The target is a bacterial glutaredoxin family protein: MWSGDRSASRRSRGSSITNGAGSITGNPRHQVVLYTREGCSLCRTAKAAILAVRRQVAFEFREIDIGWSGELYEEHKHDIPVVEIDGKRAFKHRVDPAVLKERLR

The starting binder is an antibody Fv: VH: QVQLPESGPRLVKPSETLSLTCSVSGESISNKDYAWTWIRQHPGKGLEWIGNIYPKGSTYYSPSLKTRLTISIDTSKNQFYLRLNSATAADTAVYYCARLDLGIEYIGGGLEIDLVWGQGTTVTVSS VL: DIVMTQSPLSLPVTPGEPASISCRSSQSLLTSQGYNRLDWYLQKPGQSPQLLIYLASNRASGVPDRFSGSGSGTYFTLKISRVEAEDVGVYYCMQSLQLPLTFGQGTKVEIK

A model of the two together, with the target as the first chain:
Amino acid sequence: MWSGDRSASRRSRGSSITNGAGSITGNPRHQVVLYTREGCSLCRTAKAAILAVRRQVAFEFREIDIGWSGELYEEHKHDIPVVEIDGKRAFKHRVDPAVLKERLR
Amino acid sequence: QVQLPESGPRLVKPSETLSLTCSVSGESISNKDYAWTWIRQHPGKGLEWIGNIYPKGSTYYSPSLKTRLTISIDTSKNQFYLRLNSATAADTAVYYCARLDLGIEYIGGGLEIDLVWGQGTTVTVSS
Amino acid sequence: DIVMTQSPLSLPVTPGEPASISCRSSQSLLTSQGYNRLDWYLQKPGQSPQLLIYLASNRASGVPDRFSGSGSGTYFTLKISRVEAEDVGVYYCMQSLQLPLTFGQGTKVEIK
Repeated sequence: MWSGDRSASRRSRGSSITNGAGSITGNPRHQVVLYTREGCSLCRTAKAAILAVRRQVAFEFREIDIGWSGELYEEHKHDIPVVEIDGKRAFKHRVDPAVLKERLR
Repeated sequence: QVQLPESGPRLVKPSETLSLTCSVSGESISNKDYAWTWIRQHPGKGLEWIGNIYPKGSTYYSPSLKTRLTISIDTSKNQFYLRLNSATAADTAVYYCARLDLGIEYIGGGLEIDLVWGQGTTVTVSS
Repeated sequence: DIVMTQSPLSLPVTPGEPASISCRSSQSLLTSQGYNRLDWYLQKPGQSPQLLIYLASNRASGVPDRFSGSGSGTYFTLKISRVEAEDVGVYYCMQSLQLPLTFGQGTKVEIK
């Protein structure tokens, strides 16, 4: 029997995110969410900036296509790409890598 | 740890309403990054998506079931529900509730998306 | 609706031998972000489906490296390099590009 244990708890983002390797110095690992839409060229640029910072700074990163949810679409449709850090909006339209890096310190 | 047990009557008479509950534990049903999903598996057939409900109560339904289908959510109980009116023998299936991740998560340099399934409950529509 | 077609529908295998399952979609599953919204699930006898491969080629946590996924656009392949007895069950491809979510018919893998 292979170890494909499907315990759902390993994927919960809301309950266990504070104990990563980056917490040794007292700063919990941040959660960065990028809201995108199909066909969004600014979203590709924002993603590249985020991934570039991720090579230097550890954080959790999710990408969400707002076309999947009418609720997310109505929330973000005029502002994409939208970046949230720890559930709070940090950027819209463009991501400055230096500013992102500073906010993740 | 997220758990999604399904519950409800296992035998439904034709023309009556099939009703199921999914009780979510270990995760808030209000998390905007997830959709809450019903999927069924017919005897001798494959899997069929039934519909999604989102934390604020909006829904998307399978076109084939839309006229008979209601999915609802109660965030105070951390539950979501399936109601399928005018049941027929064709509605006999194993019913799964599931969490649908709306995004792509980067973990350890990889991408991971997950549809987390309940254990399933068999509903038989028969006289 | 996006139609998902699997082949073969039945795949008897000898342990230790490779296995290959294909999945075709009626339209491209490739997003502008460079992802193919195609997942593979295994349903072992008496169990719920479990994720094997996500976004065409990524192994889910805990899935042995004998499983691999490939393909892009409208054609995708799941391979098992050396089938083991525990690999029996029904394999499904699923598209997650758009609603309704749709599944292939399933491929039953069994030991012959």

The site spans the target's strand residues V33, Y35 and F61 to D65, helical residues such as K47, R54, W68 and E71, and the N-terminal tail. Binder residues are marked VH or VL and numbered sequentially along each chain, not by an antibody scheme. Every structure and binding outcome here is a computed prediction, with no assay behind it. Each mutant is built on the best design so far, the incumbent, and compared with it.

## Mutant 1: VH 114

Q: VH D114, in CDR-H3, forms a salt bridge with target R11. What does D to G at position 114 do?

A: The edit is predicted to be neutral, so the incumbent stays. Glycine makes no lasting target contact, which suggests that this bridge to the tail contributes little.

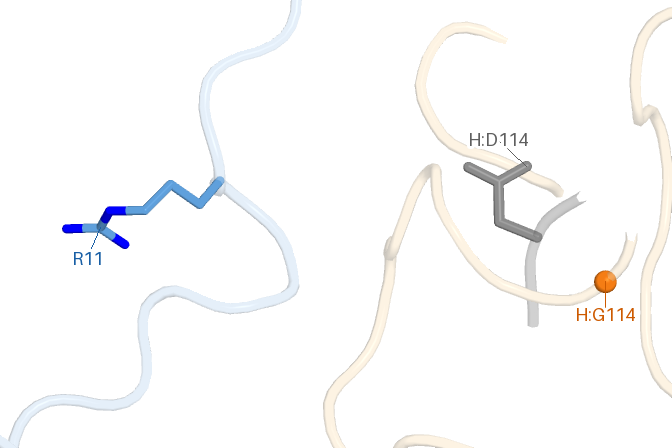
VH D to G at position 114 near target R11, with the old side chain gray, the new one orange and target residues blue. Dashes in these pictures mark polar contacts in a single prediction; the text goes by what most predictions agree on, which may be fewer bonds.

## Mutant 2: VH 102

Q: VH L102, in CDR-H3, lightly brushes target I64, D65, W68, S69 and L72. How does L to K at position 102 fare?

A: The mutant is expected to be a much weaker binder and is dropped. It cannot be placed reliably on the target. Lysine probably brings a charge into largely nonpolar surroundings, where shedding water is costly.

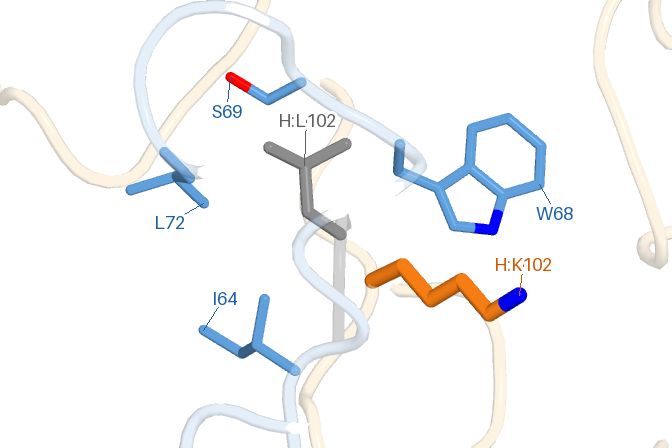
VH L to K at position 102, laid onto the earlier pose, with target I64, W68, S69 and L72.

## Mutant 3: VH 104, VL 61 and 98

Q: VH I104 shares a backbone hydrogen bond with target E63, VL S61 hydrogen-bonds to target R10, and VL Q98 grazes target W68. What follows from VH I to T at position 104, with VL S to E at position 61 and Q to W at position 98?

A: Predicted binding is far weaker, and all three edits are discarded. No dependable pose emerges. Threonine could in principle keep the backbone bond but offers less nonpolar surface; either VL edit might equally be responsible.

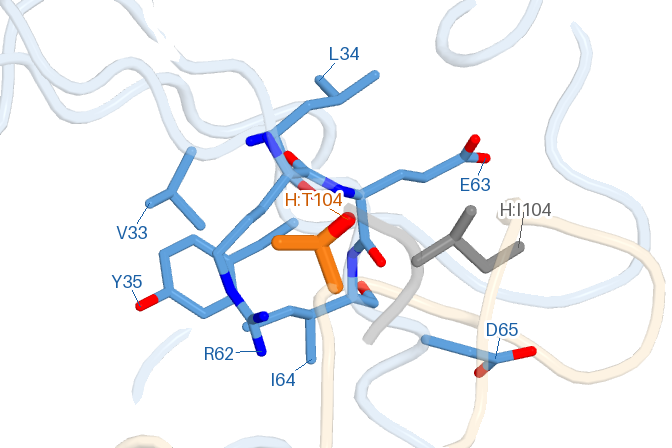
VH I to T at position 104, laid onto the earlier pose, with target Y35 and R62 to D65.

## Mutant 4: VH 56 and 101

Q: VH K56, in CDR-H2, lies against target E71 and bonds to it through its backbone. VH D101 forms a salt bridge with target R62. What about K to N at position 56 with D to V at position 101?

A: The pair is predicted to be strongly deleterious, and the incumbent stands. The binding geometry becomes uncertain. Each edit removes a charge complementary to its target neighbour, a plausible cost that cannot be divided between them.

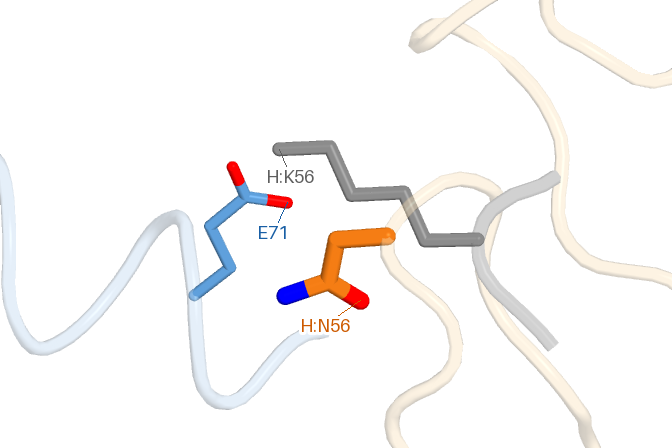
VH K to N at position 56, with target E71.

## Mutant 5: VH 57 and 115

Q: The backbone of VH G57 hydrogen-bonds to target E71, while VH L115 has no persistent target contact. What comes of G to P at position 57 with L to F at position 115?

A: This mutant is predicted to bind far more weakly and is set aside. Its placement is unresolved. Proline lacks a backbone NH and restricts turns, so it may disrupt the loop around E71, though phenylalanine could also contribute.

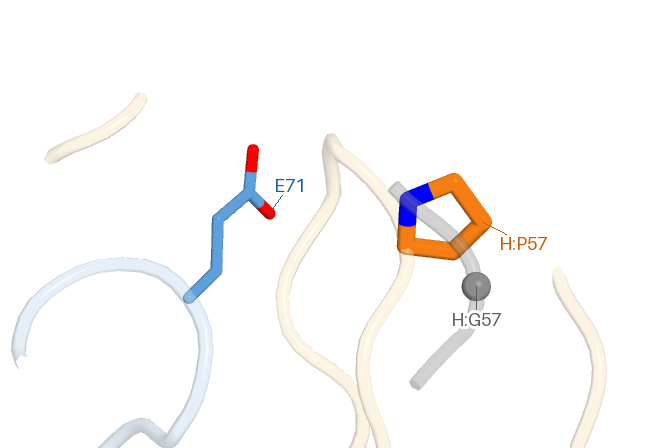
VH G to P at position 57, with target E71.

## Mutant 6: VH 103

Q: VH G103, in CDR-H3, skims target R62, E63 and I64. What does G to A at position 103 do?

A: The edit is predicted to be helpful, and this mutant becomes the incumbent. Alanine still only skims those residues, but the pose shifts: VH I104 now rests against target E63 and D65, and VH E105 gains a salt bridge to target K47 and leaves the like-charged target E60. The methyl group may favor a loop shape that seats its neighbours better.

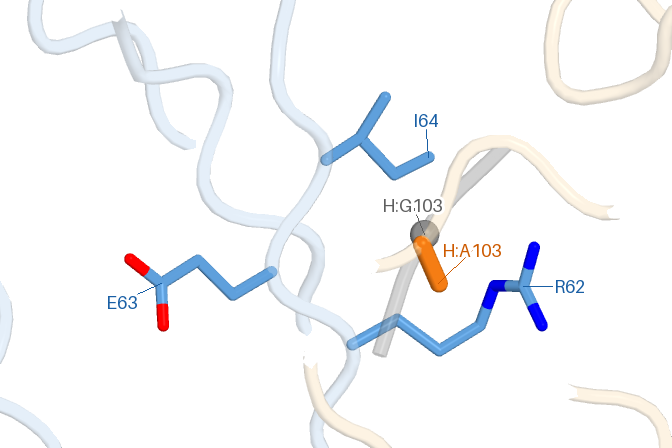
VH G to A at position 103, with target R62, E63 and I64.

## Mutant 7: VH 33, VL 35

Q: VH D33, in CDR-H1, hydrogen-bonds to target Y35 and touches target I64. VL Y35, in CDR-L1, hydrogen-bonds to target K47 and E63. How does VH D to F at position 33 fare with VL Y to H at position 35?

A: The mutant is expected to be a stronger binder, and both edits carry forward. VH F33 covers target V33, R62 and I64, VH K32 picks up a hydrogen bond to target Y35, and VL H35 only grazes target K47. An aromatic ring probably suits this nonpolar patch better than a carboxylate, although neither edit is tested alone.

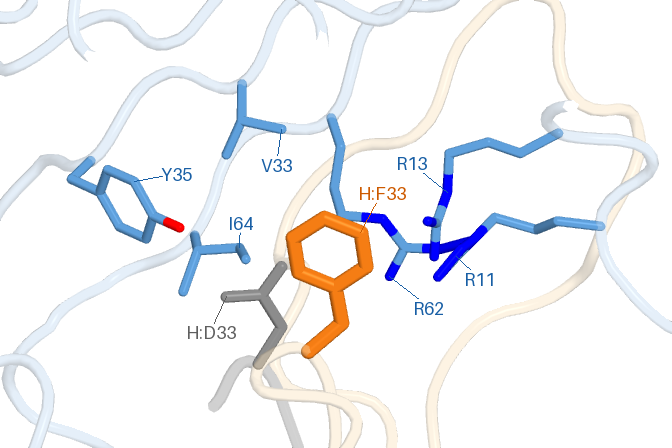
VH D to F at position 33, with target V33, Y35, R62 and I64.

## Mutant 8: VH 106 and 113, VL 61

Q: VH Y106 now hydrogen-bonds to target E60 and leans on target R62. VH I113 and VL S61 make no stable target contact. What follows from VH Y to E at position 106 and I to D at position 113, with VL S to R at position 61?

A: The mutant is predicted to bind more weakly, so the incumbent remains. The pose moves and VH E106 forms a salt bridge with target R62, while the other new residues stay unengaged. The bridge apparently fails to offset the combined changes, which include losing the ring and a backbone bond from VH G108 to target R29.

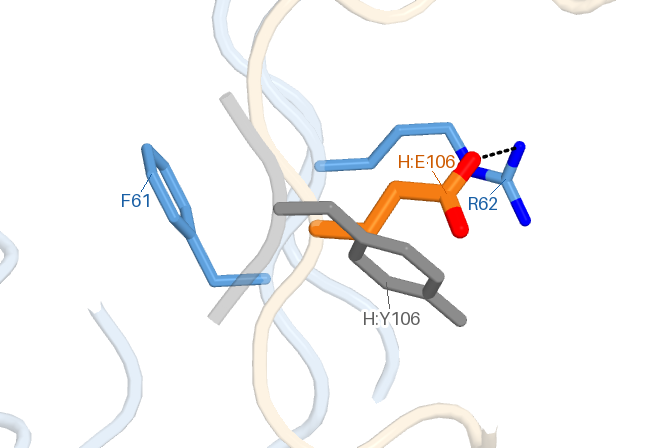
VH Y to E at position 106, the old binder laid onto the new pose, with target F61 and R62.

## Mutant 9: VH 109

Q: VH G109, in CDR-H3, makes glancing contact with target S12 and E60. What does G to S at position 109 do?

A: The edit is predicted to be harmless but no improvement, and is not kept. Serine bonds to target E60 through both backbone and side chain, while VH G108 loses its bond to target R29. The gain and loss may cancel.

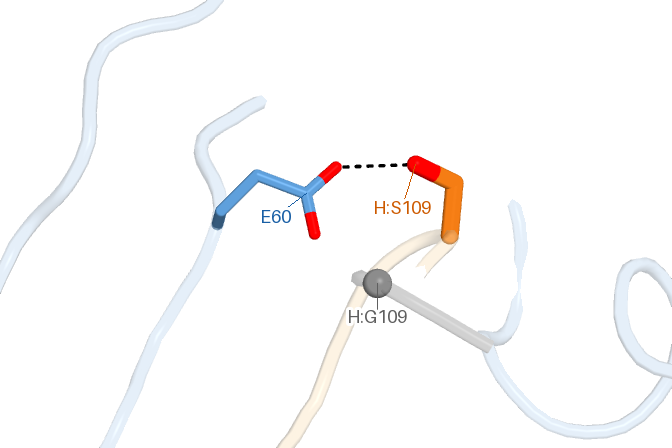
VH G to S at position 109, with target E60.

## Mutant 10: VH 34, 102 and 111

Q: VH Y34 grazes target R62, VH L102 now sits against target W68, and VH L111 brushes target R10 and R11. What comes of Y to W at position 34, L to V at position 102 and L to I at position 111?

A: Together they are predicted to be very harmful, and none is retained. VH V102 contacts target I64 and W68, and the other two remain peripheral. VH S58 loses its backbone bond and packing with target E71, so these conservative edits may act indirectly; their own contacts do not explain the drop.

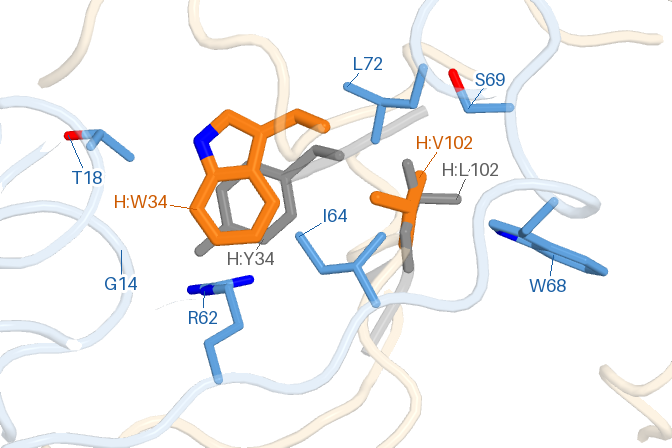
VH L to V at position 102 and Y to W at position 34, with target R62, I64 and W68.

## Mutant 11: VH 32 and 105

Q: VH K32 hydrogen-bonds to target Y35 and forms a salt bridge with target E84. VH E105 bridges to target K47 and pairs backbones with the like-charged target E63. How does K to Y at position 32 fare with E to N at position 105?

A: A much weaker binder is expected, leaving the incumbent in place. VH Y32 has no consistent target contact, and VH N105 keeps only the backbone bond and packing with E63. Losing both salt bridges may be the cause, but their shares are unknown.

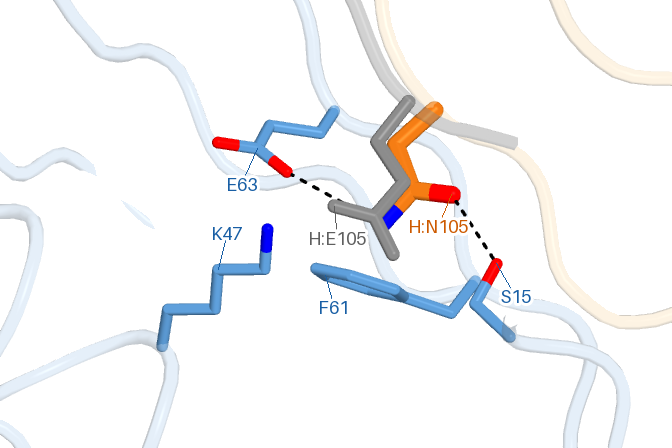
VH E to N at position 105, with target K47, F61 and E63.

## Mutant 12: VL 97

Q: VL L97, in CDR-L3, just reaches target W68. What does L to F at position 97 do?

A: Predicted binding is about unchanged, and the edit is not adopted. The pose shifts, yet phenylalanine also only grazes W68. This position seems too peripheral for a ring to stack usefully.

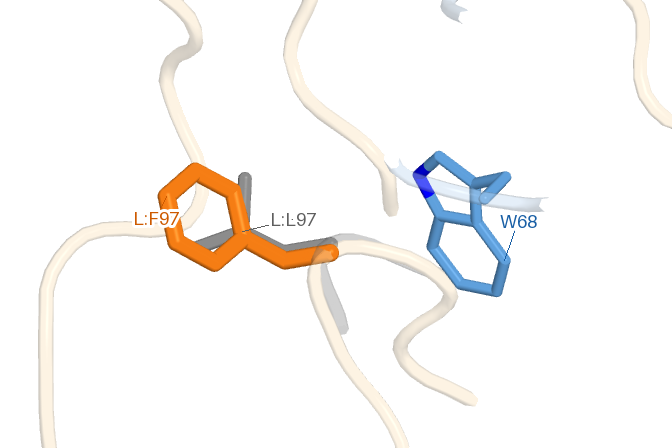
VL L to F at position 97, with target W68.

## Mutant 13: VH 105, 107 and 115

Q: VH E105 engages target K47 and E63 as before. VH I107 lies against target R54 and F61, pairing backbones with F61, and VH L115 brushes target R6. What follows from E to R at position 105, I to V at position 107 and L to R at position 115?

A: The mutant is predicted to bind more tightly and takes over as incumbent. VH R105 rests against target R62 despite their like charges, VH V107 grazes target R10 and R54, and VH R115 has no settled contact. The benefit probably comes through a shifted pose: VH Y106 bonds to target K47 and now pairs with F61, VH A103 meets target I64, and VH Y60 bonds to the backbone of target G70. No single edit can claim the credit.

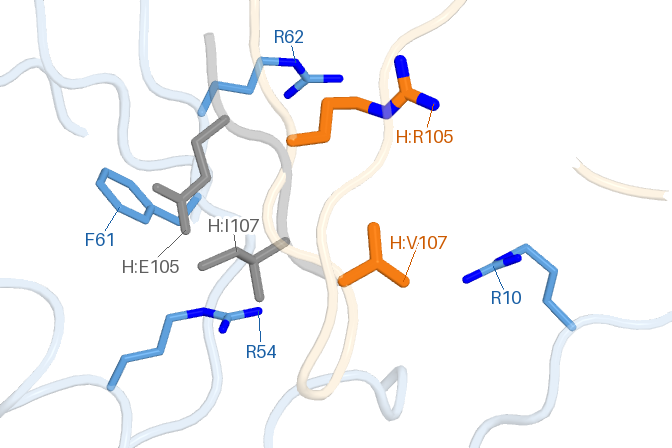
VH E to R at position 105 and I to V at position 107, the old binder laid onto the new pose, with target R10, R54, F61 and R62.

## Mutant 14: VH 33, 58 and 106

Q: VH F33 covers target V33, R62 and I64, and VH S58 bonds to target E71 through backbone and side chain. VH Y106 hydrogen-bonds to target K47, R54, F61 and E63 and lies against L51. What about F to L at position 33, S to N at position 58 and Y to L at position 106?

A: The set is predicted to be severely deleterious and is rejected. VH L33 still covers its patch, but VH N58 touches E71 without bonding, and VH L106 contacts only target R62. The lost networks at positions 58 and 106 are the likelier causes.

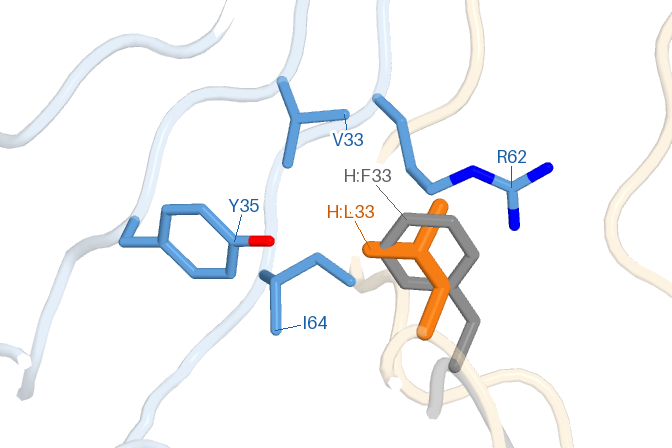
VH F to L at position 33, with target V33, Y35, R62 and I64.

## Mutant 15: VH 56, VL 31

Q: VH K56 still touches target E71 and bonds to it through its backbone, while VL T31 grazes target E38. How does VH K to P at position 56 fare with VL T to I at position 31?

A: Binding is predicted to be far weaker, and the incumbent holds. The pose shifts, VH P56 and G57 both lack their backbone bonds to E71, and VL I31 only brushes target E38 and D65. Proline's missing NH and the loss of lysine's charge are plausible causes, though the VL edit is not excluded.

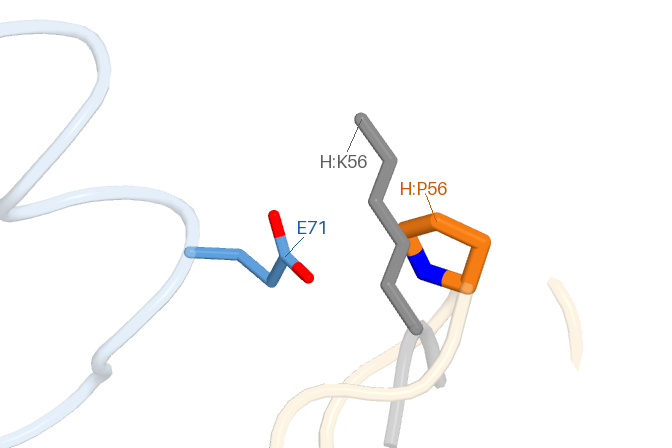
VH K to P at position 56, with target E71.

## What the target wants

The best design overall is mutant 13, which also carries the edits of mutants 6 and 7. It is expected to be a much stronger binder than the start, and its interface is modelled with confidence.

Its sequence is: VH: QVQLPESGPRLVKPSETLSLTCSVSGESISNKFYAWTWIRQHPGKGLEWIGNIYPKGSTYYSPSLKTRLTISIDTSKNQFYLRLNSATAADTAVYYCARLDLAIRYVGGGLEIDRVWGQGTTVTVSS VL: DIVMTQSPLSLPVTPGEPASISCRSSQSLLTSQGHNRLDWYLQKPGQSPQLLIYLASNRASGVPDRFSGSGSGTYFTLKISRVEAEDVGVYYCMQSLQLPLTFGQGTKVEIK

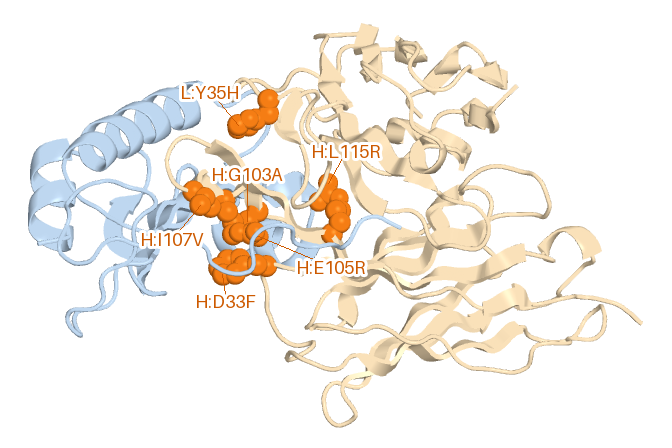
The whole final complex, with the target pale blue, the binder pale orange and side chains that differ from the start as orange spheres.

The predictions favor a CDR-H3 that pairs backbones with target F61 and E63, with alanine at VH 103 and a tyrosine at VH 106 that combines packing with hydrogen bonds. They favor nonpolar cover for two target patches: VH F33 over V33 and I64, and VH L102, VH Y54 and VL L101 around W68.

Among polar contacts, they favor VH K56, G57 and S58 cradling target E71, and VH K32 reaching target Y35 and E84. VL S32, Q33 and H35 add bonds around target E38, R44 and K47. The VL framework also surrounds target W2, a contact no edit tests directly.

Lysine at VH 102 is the clearest thing to avoid. Proline at VH 56 or 57 and replacement of VH K32 or Y106 also look unfavorable, though each is seen only alongside other edits. Extra hydrogen bonds at VH 109, a ring at VL 97 and the salt bridge at VH 114 make little predicted difference.